Substitutions in a minibinder against a Cellvibrionales ubiquinone-binding protein

Target, a ubiquinone-binding protein from Cellvibrionales: MTLIERSALLPHSAEQIFDLVADIERYPEFLEGCVGAHILERTEHSVTATLRLSKGGISHGFTTQNTLKRPECMELKLIEGPFETFSGYWVFRPLGEGACKASLRLQFELAGGLASVAIGKLFDKVALDLVDAVVRRASQKLEPAG

Starting minibinder: SPNPFSKRALNAKVDELQAEAKRLGVDADTEADLIVFVRYMQETRRILARGFKSEADARREMRSWDRKLAKLVEKYEARLRAA

Structure prediction before any mutation:
Amino acid sequence: MTLIERSALLPHSAEQIFDLVADIERYPEFLEGCVGAHILERTEHSVTATLRLSKGGISHGFTTQNTLKRPECMELKLIEGPFETFSGYWVFRPLGEGACKASLRLQFELAGGLASVAIGKLFDKVALDLVDAVVRRASQKLEPAG
Amino acid sequence: SPNPFSKRALNAKVDELQAEAKRLGVDADTEADLIVFVRYMQETRRILARGFKSEADARREMRSWDRKLAKLVEKYEARLRAA
């Protein structure tokens, strides 16, 4: 079982960071190991998306349905993938004007026993890197040139 | 030579602050302490977006925030030594 509990302080509003995280189609641009993203359904309150992760000739996809409460939080539930259990949840806490604390709790256990070790390492690495990747992306996209 | 207060140099400072906050465990602390870190990041971003004519001008605008941040870092470094 993998448990990720990570947070970051961001000099950007909760709304800005929420929208960056919810723009799942852009994940291949900044999340190392993510090679594809496909939106199956999008509404104001939900995004169903498939992500494909890859490293070293190993590639696997999974699909989540993400319940959106903009800008406060986002809940990730598994629809399909190589997981016995999977849940995820973001919180975006305002810290005064134009800043926030973004927090992720992500928990999963891969199905398929020992045969999934390489897949497990790929998913663990991407999960550990996710918050830092969002911080770097926000710095690139939300801080204008001087 | 690149301006040390270029977009690149000041963005690197924001990255340093986020890493330092994480190392010091500020993420798990009081809202008042978190606000010092985010206000420092916001002021840095504001200077980058607006621009500045010299390093001396930028440092002058940040002086009071530099002092607040230094005190906060000392506070959390002392906590880490005591733990």
């Amino acid at each position: 079982m993998t448990l990720i509990e990570r947070s970051a302080l961001l000099p950007h509003s909760a709304e800005q960071i929420f929208d960056l995280v919810a723009d799942i189609e852009r994940y291949p641009e900044f999340l190392e190991g993510c090679v594809g993203a496909h939106i199956l359904e999008r509404t104001e309150h939900s995004v169903t998306a498939t992500l494909r992760l890859s490293k070293g000739g190993i590639s696997h996809g999974f699909t989540t349905q993400n319940t959106l409460k903009r800008p406060e939080c986002m809940e990730l539930k598994l629809i399909e993938g190589p997981f016995e259990t999977f849940s995820g949840y973001w919180v975006f806490r305002p810290l005064g004007e134009g800043a926030c604390k973004a927090s992720l709790r992500l928990q999963f256990e891969l199905a398929g026993g020992l045969a999934s070790v390489a897949i497990g390492k790929l998913f663990d690495k991407v999960a550990l890197d996710l918050v830092d990747a969002v911080v770097r992306r926000a710095s690139q996209k939300l801080e204008p040139a001087g | 030579s690149p301006n040390p207060f270029s977009k690149r140099a000041l963005n690197a400072k924001v990255d340093e602050l986020q890493a330092e906050a994480k190392r010091l465990g500020v993420d798990a602390d009081t809202e008042a302490d978190l606000i010092v870190f985010v206000r420092y990041m916001q002021e840095t971003r504001r200077i980058l977006a607006r621009g500045f004519k010299s390093e001396a001008d930028a440092r002058r605008e940040m002086r009071s925030w530099d002092r607040k941040l230094a005190k906060l870092v000392e506070k959390y470094e002392a906590r880490l030594r005591a733990a």

All structures and binding outcomes here are computed predictions, with no experiments behind them.

1. The first variant was V14Q, in helix 1 of the binder, where valine made no steady contact with the target. Versus the starting design, it was predicted to be the stronger binder. Q14 just reached target P11 and S139, so a longer, polar side chain probably suited this edge of the interface. The variant became the template, meaning the best design so far and the one that received the next substitutions.

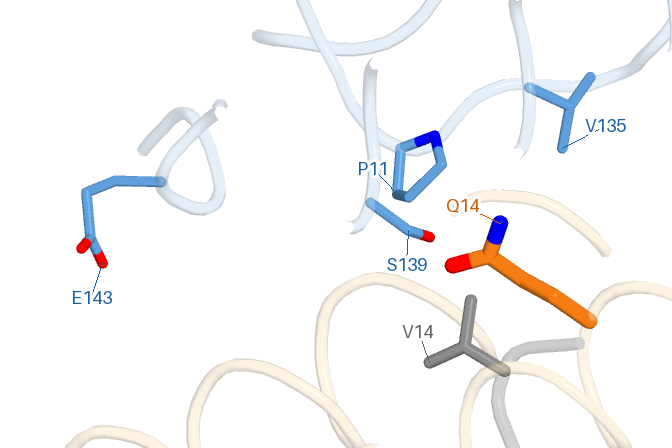
V14Q near target P11, V135, S139 and E143, with the old side chain in gray, the new one in orange and target residues in blue. Each close-up shows one of several predicted models, with close polar atoms joined by dashes; the text follows the consensus of the predictions, so the two can differ.

2. Next came Q14N+L34F+Q42D. Besides the light contacts of Q14, this involved two helix 2 residues: L34 packed against target L9 and L95, and Q42 lay against target P11 while hydrogen bonding to the backbone of target E97 and G98. The change hurt predicted binding badly. No reliable complex emerged. A bulky ring at 34 or a negative charge near target E97 could have been responsible, but the effects could not be separated. The template stayed.

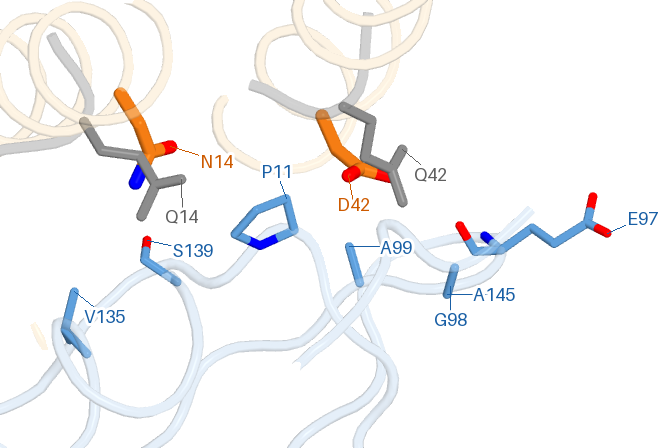
Q42D and Q14N, laid onto the template's pose, with target P11, E97, G98, A99, V135 and S139.

3. In Q14E+L34Q+D66N, the replaced residues were Q14, brushing target P11 and S139, L34, resting on target L9 and L95, and D66, in helix 3 with no lasting target contact. The predicted verdict was a large loss. The binder had no well-defined placement, leaving no new contacts to inspect and no way to blame a single substitution. None was kept.

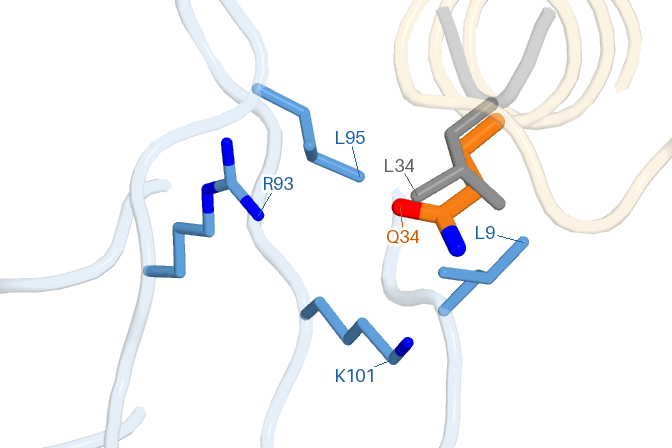
L34Q with target L9, R93, L95 and K101.

4. L34Q+T44I+E74A combined a substitution at the contact with target L9 and L95 with two at positions that did not engage the target, T44 in helix 2 and E74 in helix 3. Versus the template, this variant was probably a much stronger binder, and it became the new template. Q34 still packed on both leucines, while I44 and A74 made no steady contacts. Binder Q18 traded its packing on target A8 and L9 for V135, and binder D27 settled against target L9. The binder may have seated itself better, though no one substitution could take the credit. Evidently Q34 was tolerable in this company.

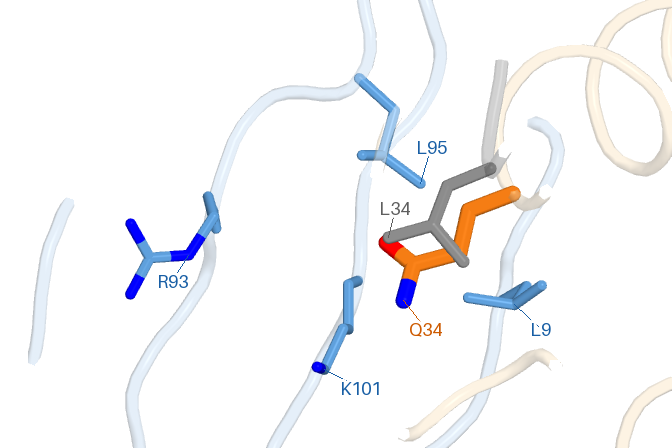
L34Q shown against target L9, R93, L95 and K101.

5. Q34A shortened the side chain lying on target L9 and L95. The change was predicted to hurt binding. Alanine still touched both residues, but a lone methyl group presumably covered them less well than the methylene groups of glutamine or the branched chain of leucine. Q34 was retained.

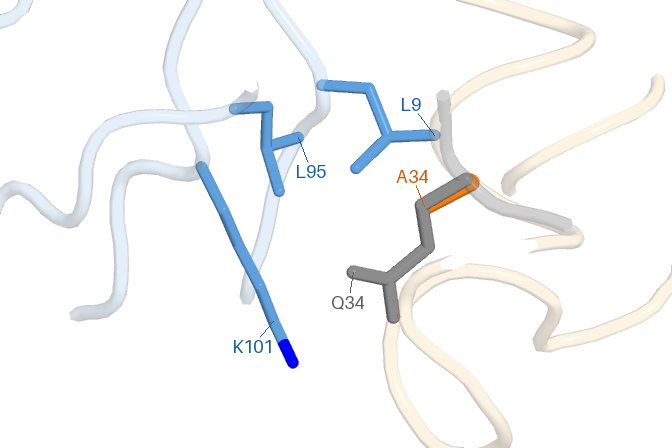
Q34A beside target L9, L95 and K101.

6. E31D+Q34G+R45F altered three contacts along helix 2. E31 packed on target L95, Q34 on target L9 and L95, and R45 lay on target P11 with a hydrogen bond to the backbone of target S139. The computed verdict was a heavy loss, and the template stood. No dependable pose was found. Aspartate has less reach, glycine lacks a side chain and destabilizes helices, and phenylalanine cannot replace arginine's hydrogen bond, so any of them could have contributed.

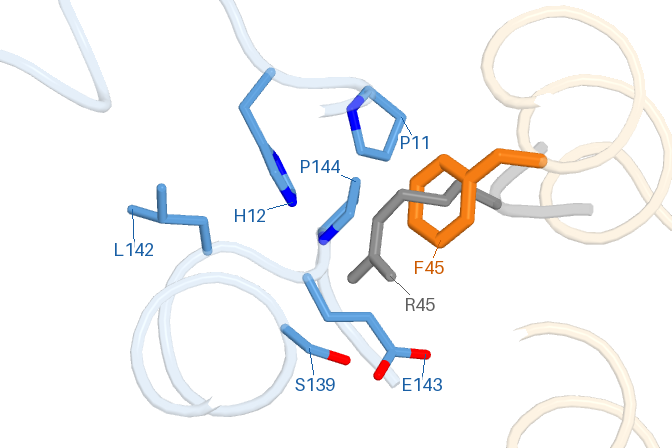
R45F, overlaid on the template's pose, with target P11, H12, S139, L142, E143 and P144.

7. L80M changed a helix 3 residue that had no steady target contact. Versus the template, the variant was predicted to bind more strongly. M80 did not reach the target either, but binder R45 gained packing against target S139. A subtle adjustment of the binder's helices may have been involved, although the contacts did not establish that. L80M was carried forward into the template.

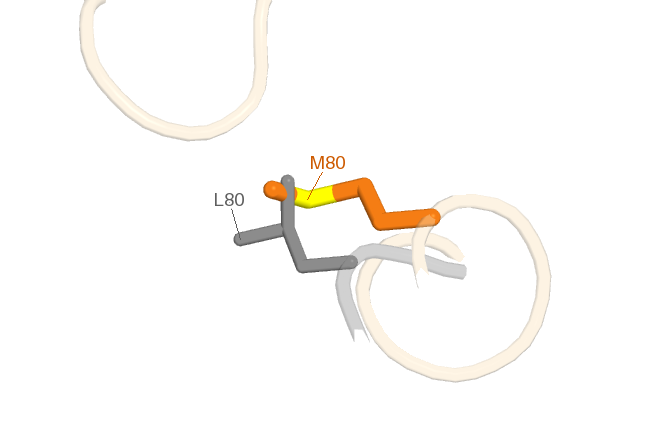
L80M, with no target residue close enough to draw.

8. F52I replaced an aromatic residue in the loop after helix 2, clear of the target. The change was neutral for predicted binding. Isoleucine also stayed out of contact, suggesting that the interface did not depend on a ring here. The template kept F52.

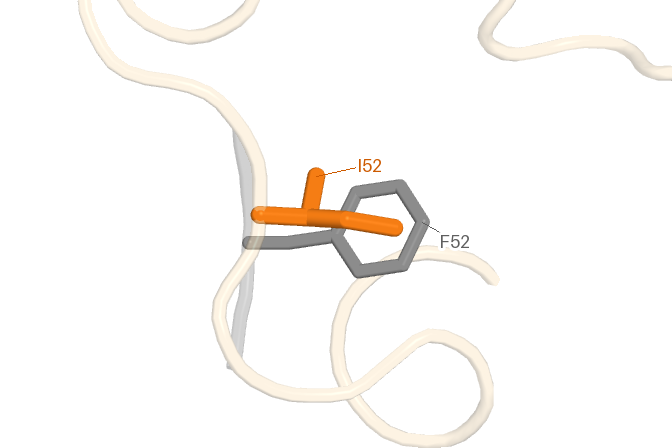
F52I, with no target residue in drawing range.

9. Q42N removed one methylene from the side chain that packed on target P11 and hydrogen bonded to the backbone of target E97 and G98. The predicted verdict was a large loss. N42 still touched P11 but bonded to the backbone of target A145 instead. Binder V38 lost target L95, binder R39 lost its bond to target E97, and binder A49 left target P144, while binder N11 gained a bond to target S139. The shorter amide may have favored a different partner and shifted helix 2 in reaching it. Q42 stayed.

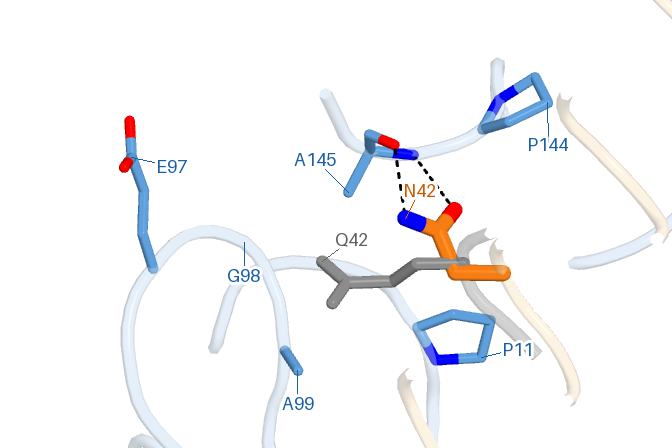
Q42N with target P11, E97, G98, A99, P144 and A145.

10. L72I swapped leucine for its isomer at a helix 3 position without steady target contacts. Versus the template, it was probably the weaker binder, and it was dropped. I72 remained off the interface, yet binder R39 lost its bond to the backbone of target E97 and binder R45 gained one to target S139. Isoleucine branches close to the backbone and may have disturbed the binder's internal packing.

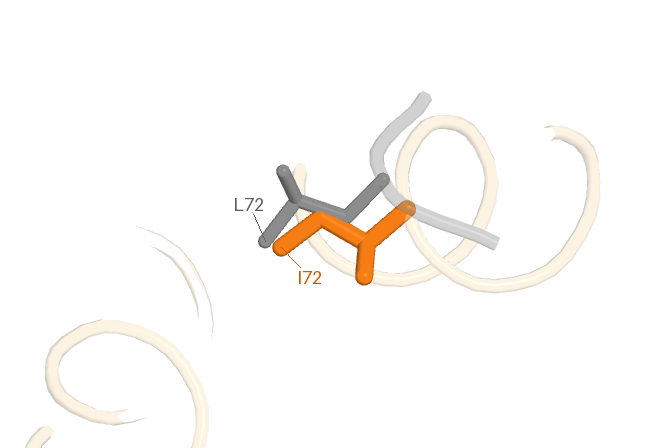
L72I, with no target residue near enough to show.

11. D66N, now on its own, removed a negative charge from helix 3, away from the target. The change hurt predicted binding and was not kept. N66 made no target contact, and binder R50 lost its hydrogen bond to the backbone of target G146. The contacts offered no clear mechanism, but this substitution may have accounted for part of the loss in variant 3.

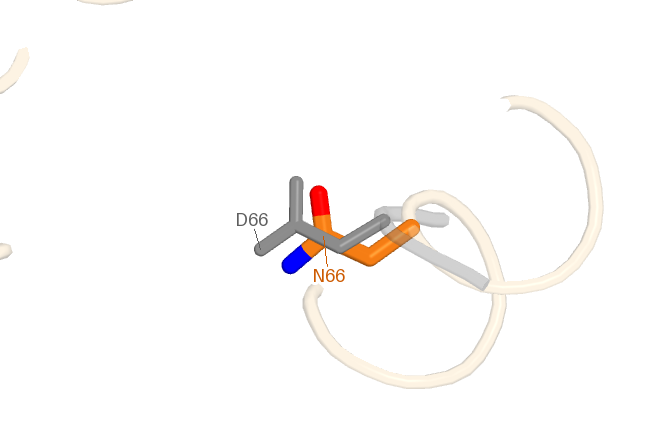
D66N, without any target residue close enough to appear.

12. V38D replaced the helix 2 valine that nestled among target L9, L95 and A99. The modelled verdict was a severe loss. The complex no longer had a convincing pose. Burying a carboxylate against these nonpolar strand residues would strip away its water with little compensation, the likely reason for the result. The template kept V38.

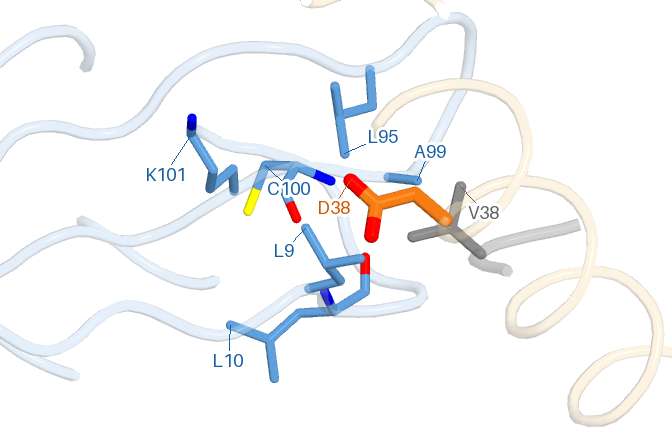
V38D, superimposed on the template's pose, with target L9, L10, L95, A99, C100 and K101.

13. Q14M+Q18V+I35L involved helices 1 and 2. In the current template, Q14 hydrogen bonded to target S139, Q18 bonded to the backbone of target L9 and packed on target V135, and I35 rested on target L95. Versus the template, the variant was predicted to be weaker and was set aside. M14 had no steady contact, V18 only grazed V135, and L35 kept L95. Binder R45 gained a bond to the backbone of target L142. Losing the two glutamines' hydrogen bonds was a plausible cause, though neither substitution was tested alone.

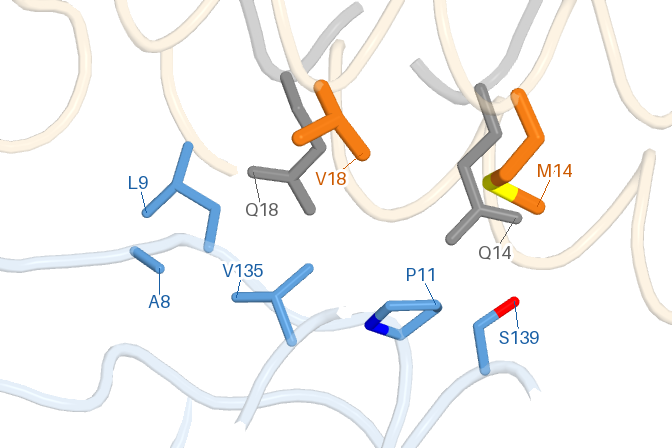
Q18V and Q14M with target A8, L9, P11, V135 and S139.

14. T30S removed a methyl group in the loop leading into helix 2, where threonine did not engage the target. The change was expected to hurt binding, so T30 stayed. Serine made no contact either. However, binder R45 exchanged its packing and backbone bond at target S139 for a bond to the backbone of target L142, binder R39 lost target E97, and binder N11 picked up a bond to target S139. Threonine may have helped set the position of helix 2.

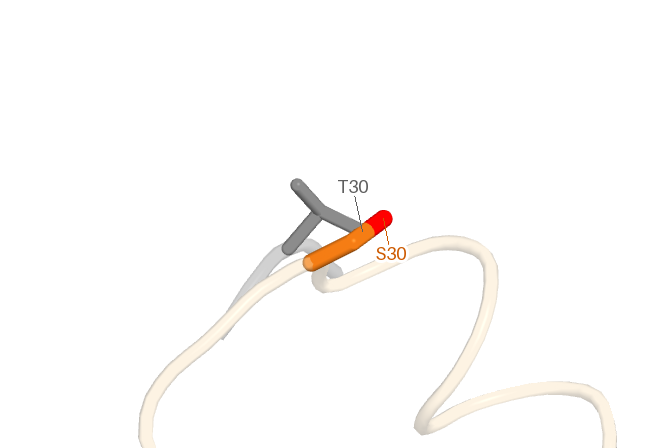
T30S, with no target residue nearby to draw.

15. A49P changed the alanine that packed on target P144, near the end of helix 2. The predicted verdict was a large loss. P49 had no steady target contact. Binder R39 and R50 lost their backbone bonds to target E97 and G146, respectively, and binder R45 gave up packing on target S139 while gaining a backbone bond to target L142. Proline cannot donate a helical hydrogen bond and probably distorted this end of the helix. A49 was retained.

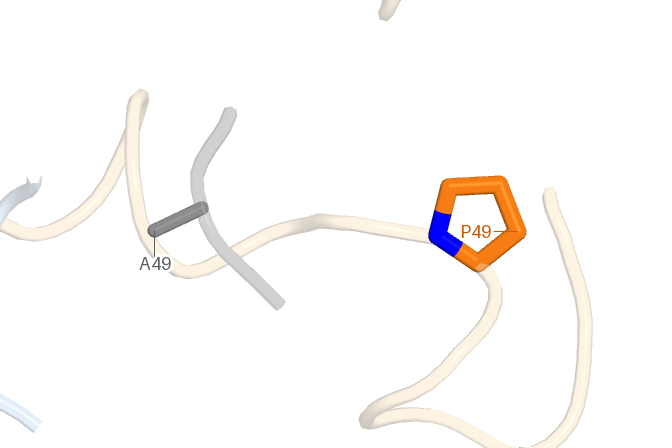
A49P, with the old binder laid onto the new pose and no target residue close enough to draw.

16. Q42V returned to the glutamine that lay on target P11 and bonded to the backbone of target E97 and G98. Versus the template, it was probably an equally good binder. Valine kept P11 without those bonds. Binder V38 gained target L10 and binder R46 gained target P144, while binder Q34 lost target L95. The extra packing may have offset the missing bonds, so the trouble with Q42N likely went beyond simply losing them. With no gain, the template kept Q42.

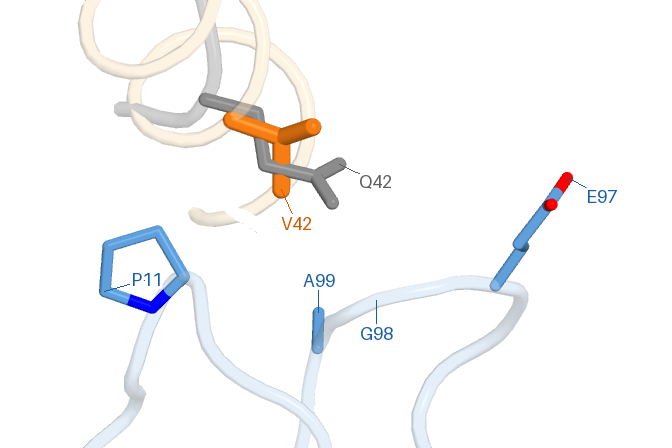
Q42V with target P11, E97, G98 and A99.

17. F37Y added a hydroxyl to a helix 2 ring that only skimmed target L9. The change was neutral for computed binding. Tyrosine made the same glancing contact, suggesting that the hydroxyl had room but nothing useful to do. F37 stayed.

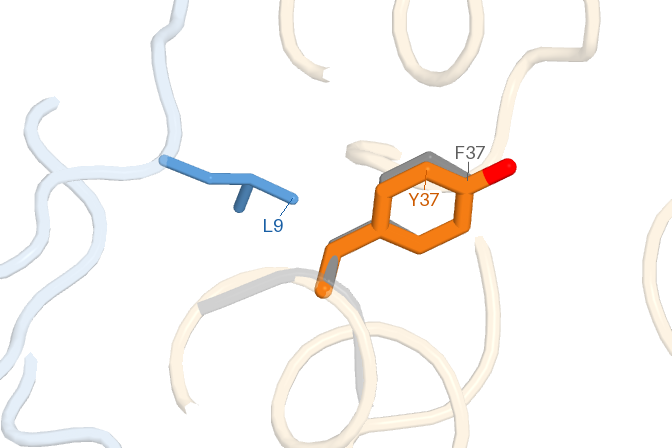
F37Y next to target L9.

18. R50S replaced the helix 2 arginine that hydrogen bonded to the backbone of G146, the target's last residue. The predicted verdict was neutral, and the template was unchanged. Serine made no steady contact, binder R45 lost its packing on target S139, and binder V26 gained target L9. A bond to a presumably mobile chain end was probably worth little, which also made its loss a doubtful explanation for the D66N result.

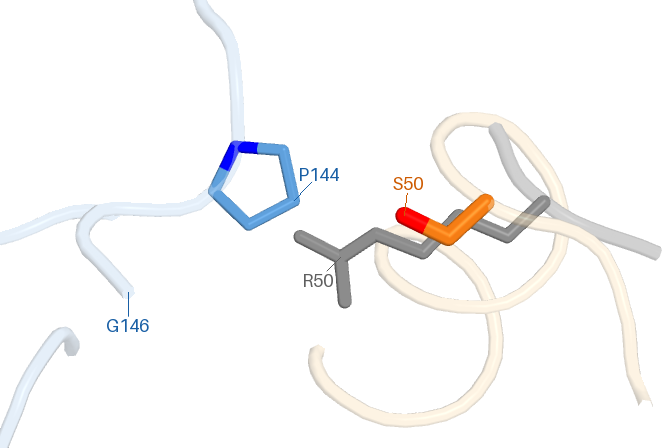
R50S with target P144 and G146.

19. Q14S+D27Q+E31A replaced three polar contacts. Q14 bonded to target S139. D27, in the loop between helices 1 and 2, bonded to target S7, packed on target L9 and made a backbone hydrogen bond with target K101. E31 formed a salt bridge with target R93 and packed on target L95. Versus the template, the variant was predicted to be far weaker. S14 and Q27 had no steady contacts, and A31 scarcely reached L95. Binder A49 and R50 also lost target P144 and G146, though binder R45 gained a bond to target S139. Removing several polar anchors together probably loosened the interface, but their individual shares were unknown. The template stood.

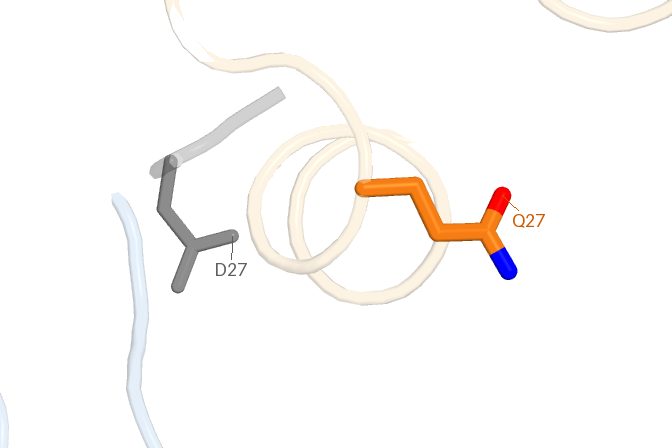
D27Q, with the old binder placed on the new pose and no target residue near enough to show.

The best design overall was variant 7, carrying V14Q+L34Q+T44I+E74A+L80M. It had a confidently modelled interface and was predicted to bind far better than the start.

Final minibinder: SPNPFSKRALNAKQDELQAEAKRLGVDADTEADQIVFVRYMQEIRRILARGFKSEADARREMRSWDRKLAKLVAKYEARMRAA

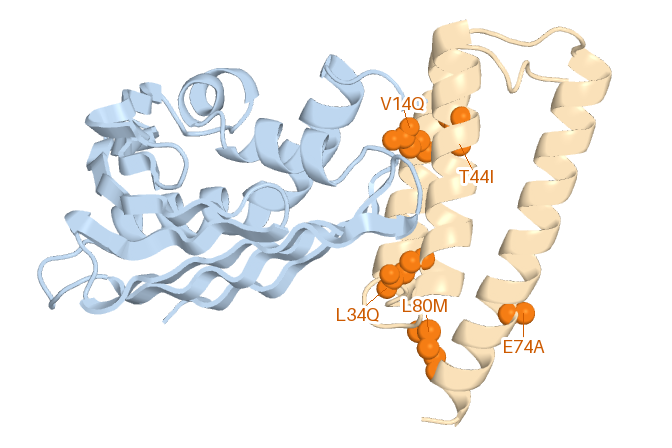
The final complex, with the target in pale blue, the binder in pale orange and side chains that differ from the start as orange spheres.

For this target, the predictions favored an intact helix 2 laid across the nonpolar surface formed by target L9, P11, L95 and A99. Binder V38 sat at its center, flanked by Q34, I35 and M41. Position 38 appeared to need a nonpolar side chain, and position 34 one longer than alanine. At 42, glutamine and valine both served against target P11, while A49 provided a small, helix-friendly contact with target P144.

Around that surface, the favored designs had polar side chains with enough reach: binder Q14 and R45 at target S139, Q18 at the backbone of target L9, D27 at target S7, and E31 at target R93. Only Q14 was supported by a single substitution, and the others were changed only in groups. Binder positions 37, 50 and 52 accepted the replacements tried.

The predictions argued most strongly against aspartate at binder position 38, asparagine at 42 and proline at 49. They also advised care away from the interface, where T30S, D66N and L72I each weakened modelled binding and L80M improved it, all without steady contact with the target.